Engineer: A phenylalanine sits on a helix of the Transposon Tn10 TetD protein, our target, in a site otherwise rich in acidic residues. The binder is a nanobody, numbered sequentially along its chain.

Target: MDSLKRMNDALNYIEENLDGEIDFKEVARLAFCSEYHFQRMFSFLAGASLSEYIRRRRLTVAAFELNNSNIRIIDLAIKYGYKSPDSFTRAFQSLHGITPSEARYNGKSLKAYPPMTFQLSIKAIW

Starting binder: EVQLVESGGGLVQAGGSLRLSCVASGIRVSRHTIAWYRQPPGNERDWVATITRDGTYYADSVKGRFTVSRDNAKNTLYLQMNSLEPEDTATYYCWDIYKMIWGQGTLVTVSS

A model of the two together, with the target as the first chain:
Amino acid sequence: MDSLKRMNDALNYIEENLDGEIDFKEVARLAFCSEYHFQRMFSFLAGASLSEYIRRRRLTVAAFELNNSNIRIIDLAIKYGYKSPDSFTRAFQSLHGITPSEARYNGKSLKAYPPMTFQLSIKAIW
Amino acid sequence: EVQLVESGGGLVQAGGSLRLSCVASGIRVSRHTIAWYRQPPGNERDWVATITRDGTYYADSVKGRFTVSRDNAKNTLYLQMNSLEPEDTATYYCWDIYKMIWGQGTLVTVSS
């Protein structure tokens, strides 16, 4: 129970820092394990790498911010950790199927990758 | 569990003012990007305003009349609505873009 809570606390920290730098030492501290062990445990439980999870989450919240603000595409790219508008546009289009400029005008095609929370359910089986 | 609860809606005359609240639990409003939306009767939800960690953004239709702010100690967002017009009549929602959750909404009616 405490291990699951610690994992979810680390995931919540990641959520709160999608729009900036994620300090993976802090992730490890919250999870009470090393960065390496957290990444391996996440991959085992989630079936996907932590980096891919974060990438998808960032592109999801970036799309939502695009539709919920007047932020310039270049500022949005920098905010979510991309080195250039071109690299952001390619990643965004790869995930969502449309460019950031197109999504600002018509956001109905956007894909939503929700945040993960781990839960334990116990059922009695006869 | 993450929850957003809007309040402060009601009936107000055109030209009047109203302040809506969005009380959050399970998240820190200082760390999240949260938007206000509104749904006029019989219509789709429209974006109104957004507060990010670093700034605020407004739809053209409300710019200059509406102000979004937050009180981190109370974990609450506010939407101050001034110079209200009948076209502002709607159910107002707050939405956390990170957790992808909506509040239940609060009704604002602006009479002529």

How do they meet?

Analyst: That phenylalanine, F64, lies against the binder's CDR3 residues W95, I97 and M100. The binder's Y37, W47 and T50 hydrogen-bond to the target's N68, while its R28 and R53 form salt bridges with the target's E16 and D19. Every structure and effect here comes from a computed prediction, and none is measured.

Engineer: Trial 1 changes the binder's T to Y at position 33, Y to F at 98 and K to R at 99. Would binding suffer?

Analyst: No, predicted binding improves. In CDR1, T33 has no steady partner, whereas Y33 hydrogen-bonds to the target's D19 and K79 and rests against E65. In CDR3, F98 gives up the tyrosine's hydrogen bond to D19 and contact with E15, but keeps V61 and a backbone bond to R57. R99 retains the bond to the target's N12. Tyrosine's reach at 33 plausibly helps, though no change is isolated. This becomes the parent, the best design so far.

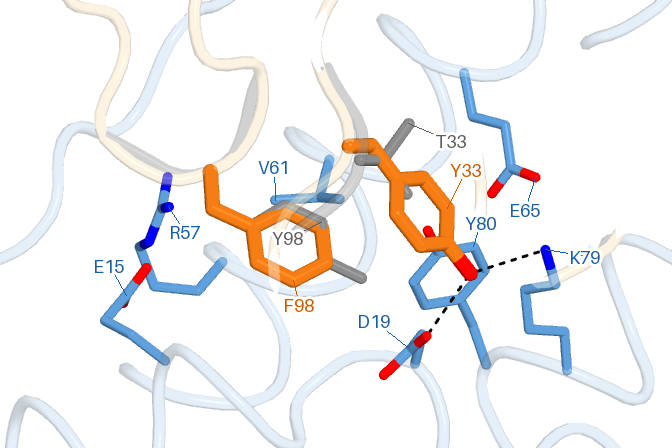
Y to F at 98 and T to Y at 33 near the target's D19, V61 and K79, with old side chains gray, new ones orange and target residues blue. Dashes in these pictures mark polar contacts in a single prediction; a bond that most other predictions lack is treated as absent in the text.

Engineer: Trial 2 changes D to N at position 54, Y to A at 57 and I to M at 97. Would you expect a less stable complex?

Analyst: No, predicted stability is about the same, so the parent stays. In CDR2, N54 removes a like charge near the target's E65 but trades a salt bridge with K79 for a hydrogen bond. A57 loses the target's N70, while M97 adds V61 and E65 to its contacts with F64 and N68. Gains and losses may cancel.

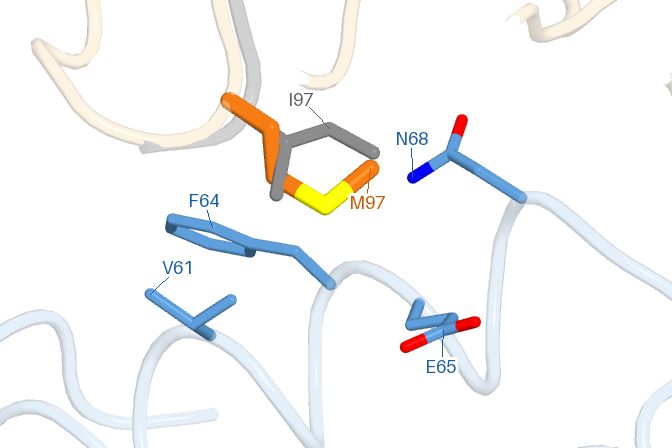
I to M at 97, with the target's V61, F64, E65 and N68.

Engineer: Trial 3 changes Y to S at position 33 and F to R at 98. Is affinity enhanced over the parent?

Analyst: No, predicted affinity is greatly diminished, and the model cannot place the binder reliably. Serine is probably too short to span the target's D19 and K79, and arginine puts a charge where a ring meets V61. Either could be responsible.

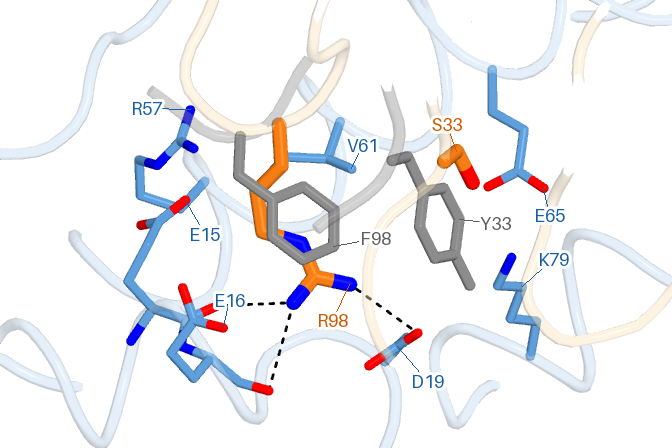
F to R at 98 and Y to S at 33, near the target's D19, V61 and K79.

Engineer: Trial 4 changes R to K at position 31 and I to M at 97. Is that beneficial for engaging the target?

Analyst: Yes, it is predicted to be beneficial, and both changes enter the parent. K31 stays against the target's E16, though it drops arginine's hydrogen bonds to N17 and the E16 backbone; the binder's R53 now bonds to that backbone. M97 again spreads across the target's V61, F64, E65 and N68. A flexible, unbranched chain may suit that surface, but K31 could share the credit.

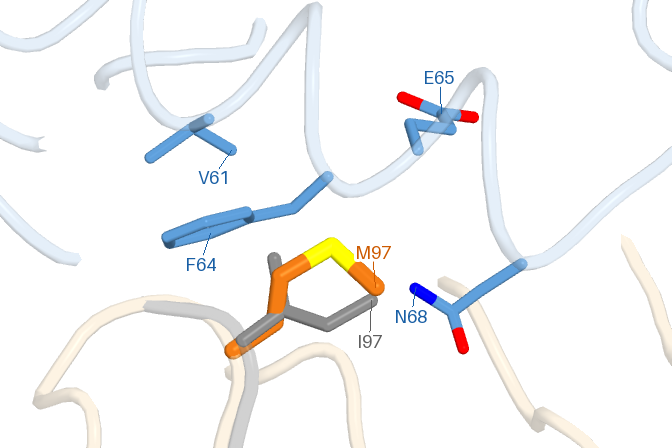
I to M at 97, beside the target's V61, F64, E65 and N68.

Engineer: Trial 5 changes F to R at position 98 and R to K at 99. Which way, if any, does binding move?

Analyst: Sharply downward in the prediction. R98 gains a salt bridge with the target's D19 and hydrogen bonds to the E15 and E16 backbones, but leaves V61. K99 loses the bond to the target's T117 and only grazes N12. The new polar bonds may not repay the loss of nonpolar contact.

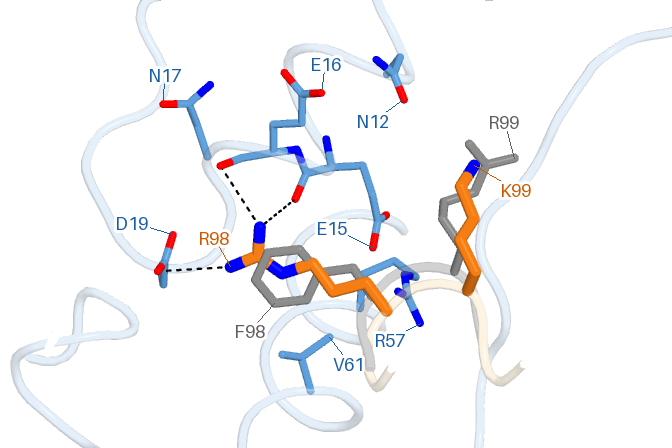
F to R at 98 and R to K at 99, near the target's N12, D19 and V61.

Engineer: Trial 6 changes T to K at position 50 and R to F at 53. Does it bind less well than the parent?

Analyst: No, about as well in the model, and the parent stays. The binder shifts: F53 lies on the target's S69 and I71, where R53 engages E16 and D19, and K50 still hydrogen-bonds to N68. The binder's R28 loses its salt bridge and Y33 its bond to D19, while CDR1 gains backbone bonds to the target's N12 and E16, perhaps compensating.

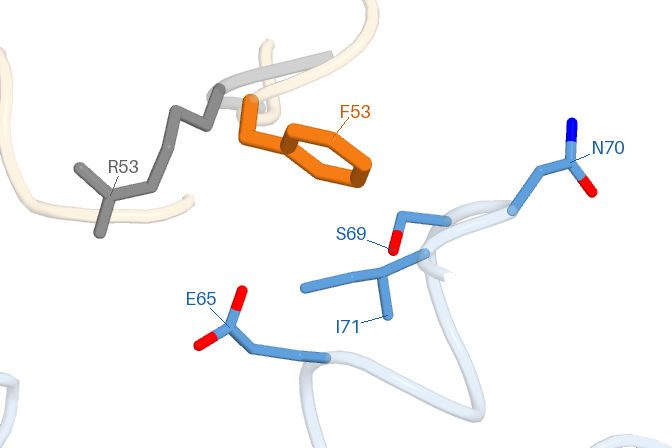
R to F at 53 near the target's S69 and I71, with the old binder laid onto the new pose.

Engineer: Trial 7 changes F to I at position 98 and M to F at 100. Would binding suffer?

Analyst: Yes, predicted binding suffers badly. F100 adds the target's T60, A112 and Y113 to methionine's F64 and P114. But I98 exchanges the target's E16, D19 and V61 for E15, and the binder's M97 also leaves V61. Uncovering that valine may outweigh the wider contact at 100.

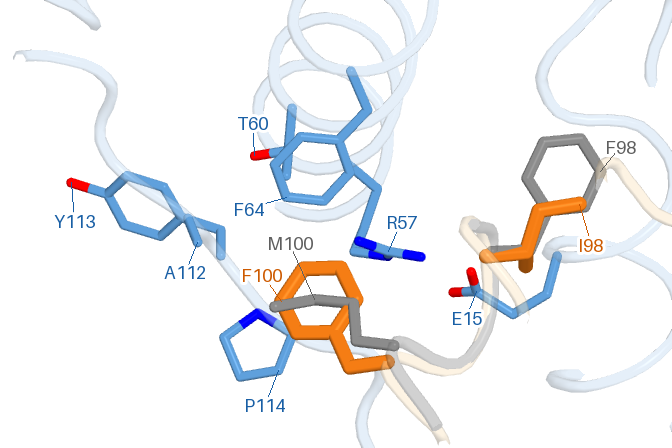
M to F at 100 and F to I at 98, near the target's R57, F64 and P114.

Engineer: Trial 8 changes D to V at position 54 and F to L at 98. Would you expect that to destabilise the complex?

Analyst: Yes, the modelled complex is less stable. V54 has no lasting contact, so the salt bridge to the target's K79 goes. L98 keeps the target's V61 and R57 but misses E16 and D19, suggesting that leucine covers less than a ring can.

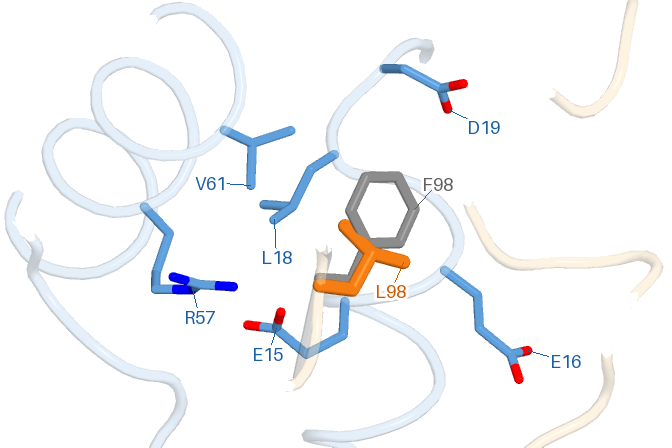
F to L at 98, with the target's E16, D19, R57 and V61.

Engineer: Trial 9 changes R to S at position 28, Y to H at 33 and F to L at 98. Does affinity rise?

Analyst: No, predicted affinity falls steeply, with no trustworthy placement of the binder. Serine cannot form R28's salt bridge to the target's E16, and both other replacements are smaller than the originals. Their separate effects are unknown.

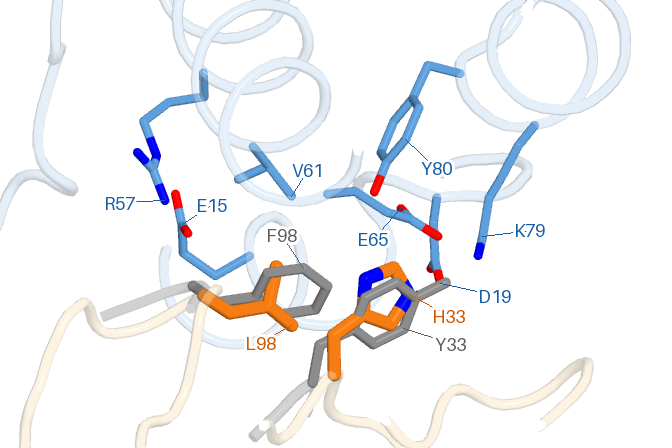
F to L at 98 and Y to H at 33, near the target's D19, V61 and K79.

Engineer: Trial 10 changes F to M at position 98 and R to H at 99. Can that be called beneficial?

Analyst: No, it is predicted to be detrimental. M98, like leucine, keeps the target's V61 and R57 without E16 or D19. H99 loses the bond to the target's T117 and merely brushes P115, and the binder's M97 slips off V61. Both changes could loosen CDR3.

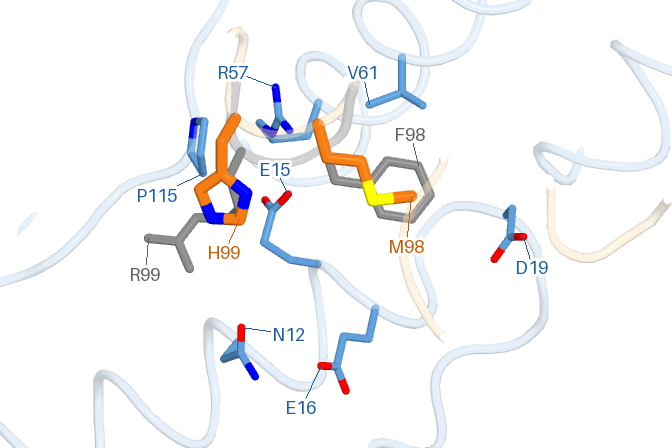
F to M at 98 and R to H at 99, near the target's N12, V61 and P115.

Engineer: Trial 11 changes R to K at position 53 and G to A at 55. Where does that move binding?

Analyst: Upward in the prediction, making this the new parent. K53 keeps the salt bridge to the target's D19 and the bond to the E16 backbone, and also lies against D19. A55 has no steady contact, just like glycine, but might stiffen CDR2. The binder's F98 gains the target's E15, while its D54 loses the bridge to K79. These contacts only partly explain the gain.

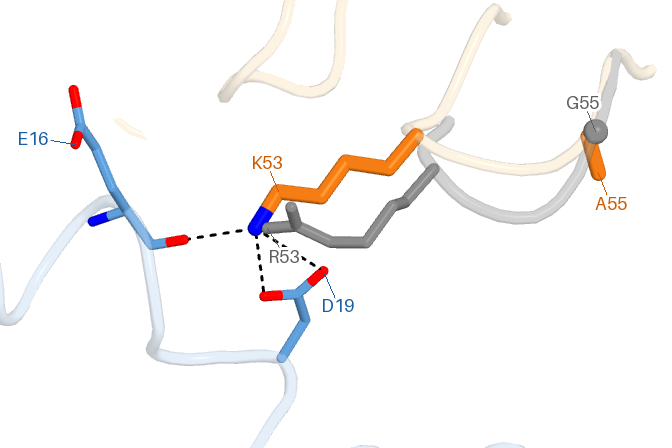
R to K at 53 and G to A at 55, with the target's E16 and D19.

Engineer: Trial 12 changes R to H at position 28 and M to I at 100. Is binding weaker than the parent's?

Analyst: Yes, it is predicted to be weaker. H28, shorter and mostly uncharged, hardly reaches the target's E16, so the salt bridge goes, although the binder's H32 moves against E16. I100 keeps the target's F64 and P114 and adds P115, but M97 loses V61. Either loss could matter.

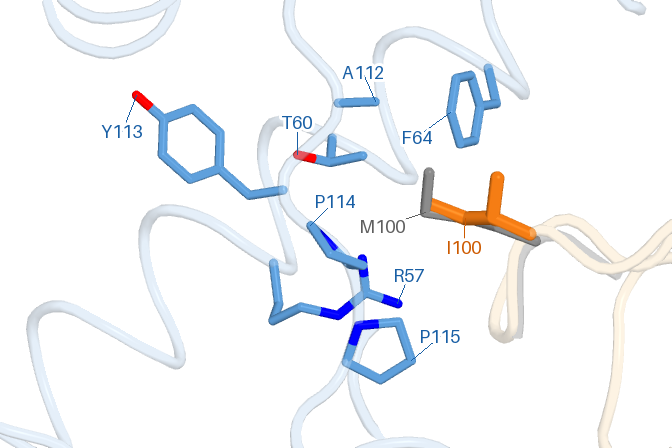
M to I at 100, with the target's F64, P114 and P115.

Engineer: Trial 13 changes Y to D at position 33 and W to F at 95. Would binding suffer?

Analyst: Yes, severely in the prediction, which settles on no dependable arrangement. Aspartate at 33 would bring negative charge near the target's D19 and E65, inviting repulsion. F95 offers a smaller ring than tryptophan to the target's F64. Both explanations are inferences.

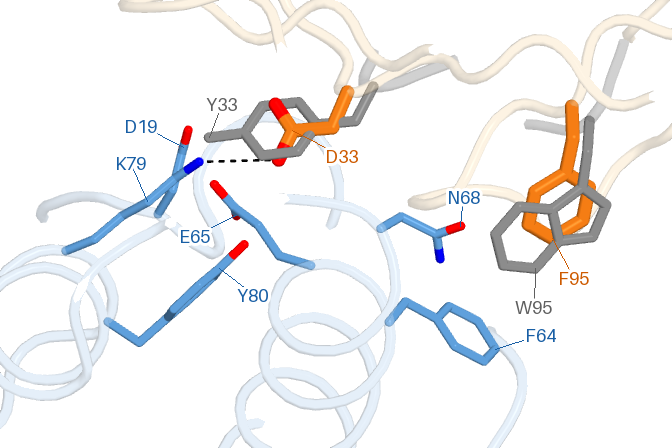
Y to D at 33 and W to F at 95, near the target's D19, F64 and E65.

Engineer: Trial 14 changes T to V at position 50 and F to L at 98. Would the complex be destabilised?

Analyst: Yes, the modelled complex is much less stable. Valine matches threonine's shape but lacks its hydroxyl, and the bond to the target's N68 backbone disappears. The binder's M97 also leaves N68, and L98 loses the target's E15 and E16. The drop exceeds trial 8's, hinting that the bond matters, though the parents differ.

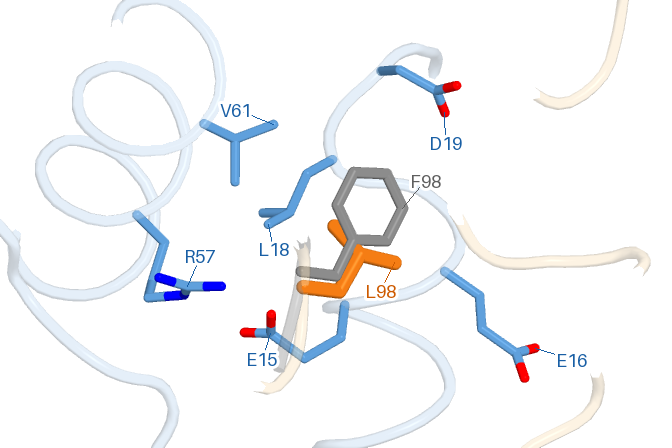
F to L at 98, with the target's E15, E16 and V61.

Engineer: Trial 15 changes Y to K at position 33 and F to L at 98. Is affinity enhanced?

Analyst: No, computed affinity is far lower, and the binder's position is uncertain. Lysine might suit the target's D19 and E65, but it would also approach the positive K79, whereas tyrosine's neutral hydroxyl can bond with either charge. Leucine at 98 may contribute too.

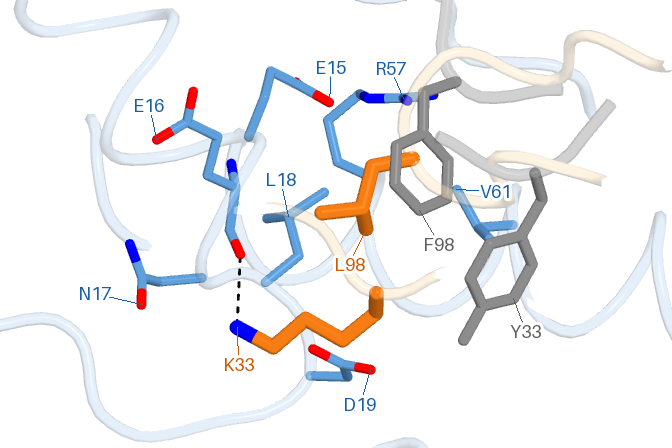
F to L at 98 and Y to K at 33, near the target's E16, D19 and V61.

Engineer: Trial 16 changes Y to V at position 33 and T to K at 52. Does that benefit engagement?

Analyst: No, it is predicted to be strongly detrimental, again without a credible docked structure. Valine's side chain cannot make tyrosine's bonds to the target's D19 and K79. T52 only skims the target's E65, and what lysine does in its place is unresolved.

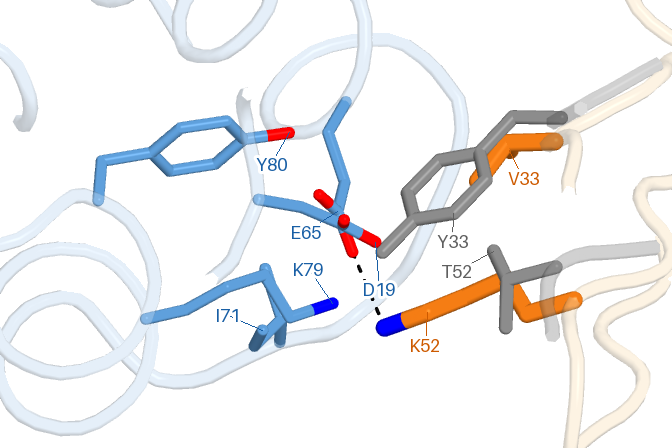
Y to V at 33 and T to K at 52, near the target's D19, E65 and K79.

Engineer: Trial 17 changes K to R at position 31, Y to T at 33 and K to R at 53. Which way does binding go?

Analyst: Far downward in the model. R31 regains a bond to the target's N17 and R53 keeps the D19 salt bridge, but T33 scarcely meets D19 and loses E65 and K79. All three restore starting residues. Both arginines appear in earlier parents, so losing the tyrosine is the likeliest main cause.

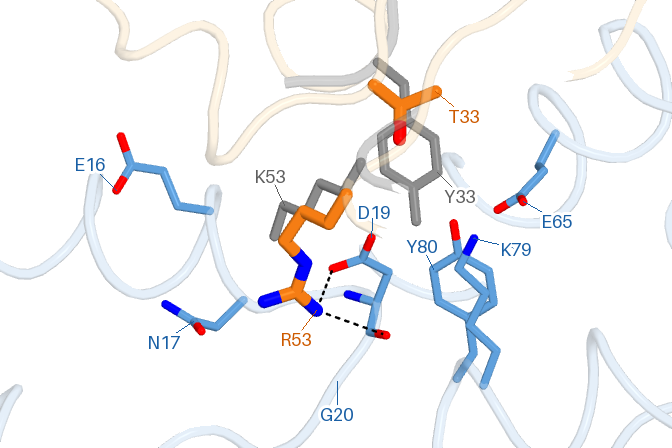
K to R at 53 and Y to T at 33, near the target's D19, E65 and K79.

Engineer: Trial 18 changes K to L at position 31 and Y to A at 33. Does it bind less well?

Analyst: Yes, far less well by prediction. L31 still rests on the target's E16, though without a complementary charge. A33 holds none of tyrosine's partners, and the binder's M97 loses the target's V61. The gap at 33 is probably the larger cost.

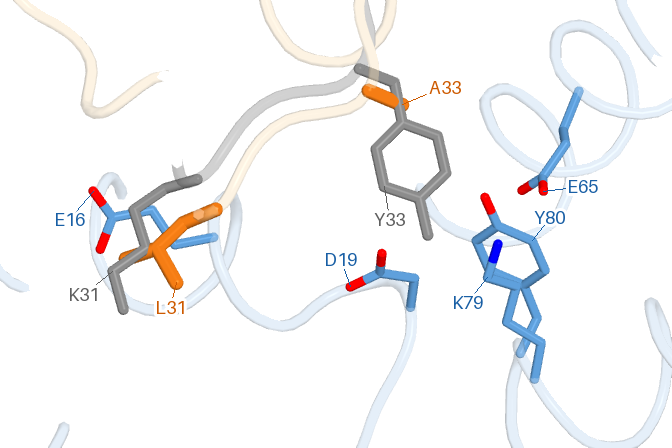
Y to A at 33 and K to L at 31, near the target's E16, D19 and K79.

Engineer: Trial 19 changes K to R at positions 31 and 53, and F to R at 98. Would binding suffer?

Analyst: Yes, predicted binding suffers greatly. R31 adds the target's N17, and R53 keeps its bonds to E16 and D19. R98 bridges to D19 and bonds to the E15 and E16 backbones, yet abandons V61, as in trial 5. Charge pairing seems a poor substitute for the ring here.

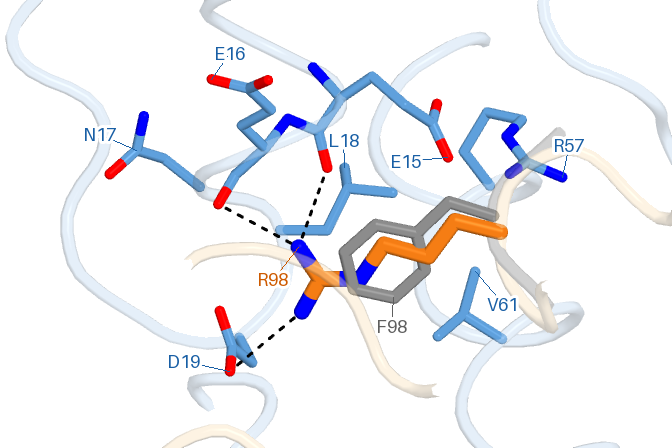
F to R at 98, with the target's E15, E16, D19 and V61.

Engineer: Which design is best overall?

Analyst: The one from trial 11, predicted to bind far better than the start, with a confidently modelled interface. It carries K31, Y33, K53, A55, M97, F98 and R99.

Final binder: EVQLVESGGGLVQAGGSLRLSCVASGIRVSKHYIAWYRQPPGNERDWVATITKDATYYADSVKGRFTVSRDNAKNTLYLQMNSLEPEDTATYYCWDMFRMIWGQGTLVTVSS

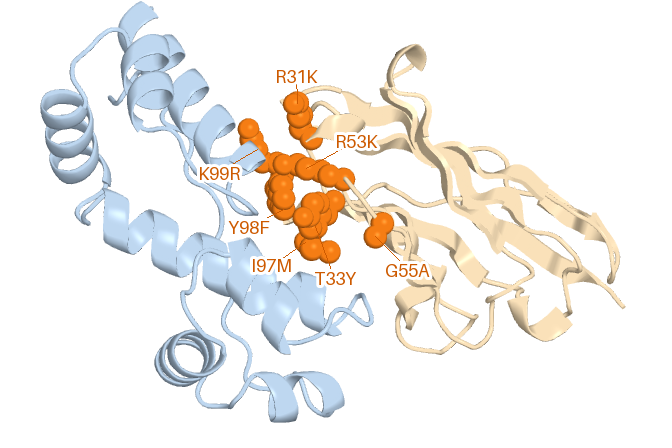
The whole final complex, with the target pale blue, the binder pale orange and side chains that differ from the start as orange spheres.

Engineer: What does this target want from a binder?

Analyst: The predictions favor tyrosine at binder position 33, spanning the target's D19, E65 and K79, and phenylalanine at 98, covering V61 beside E15 and E16. They favor nonpolar W95, M97 and M100 around the target's F64, and positive R28, K31 and K53 facing E16 and D19. In the best design, the binder's Y37 and T50 hydrogen-bond to the target's N68, and R99 to N12.

They disfavor small or charged residues at 33 and aliphatic or charged ones at 98, even when new salt bridges form. Shortening R28 or removing hydrogen bonding at 50 also looks risky. Since changes always come in groups, the repeated patterns at 33 and 98 are the firmest of these inferences.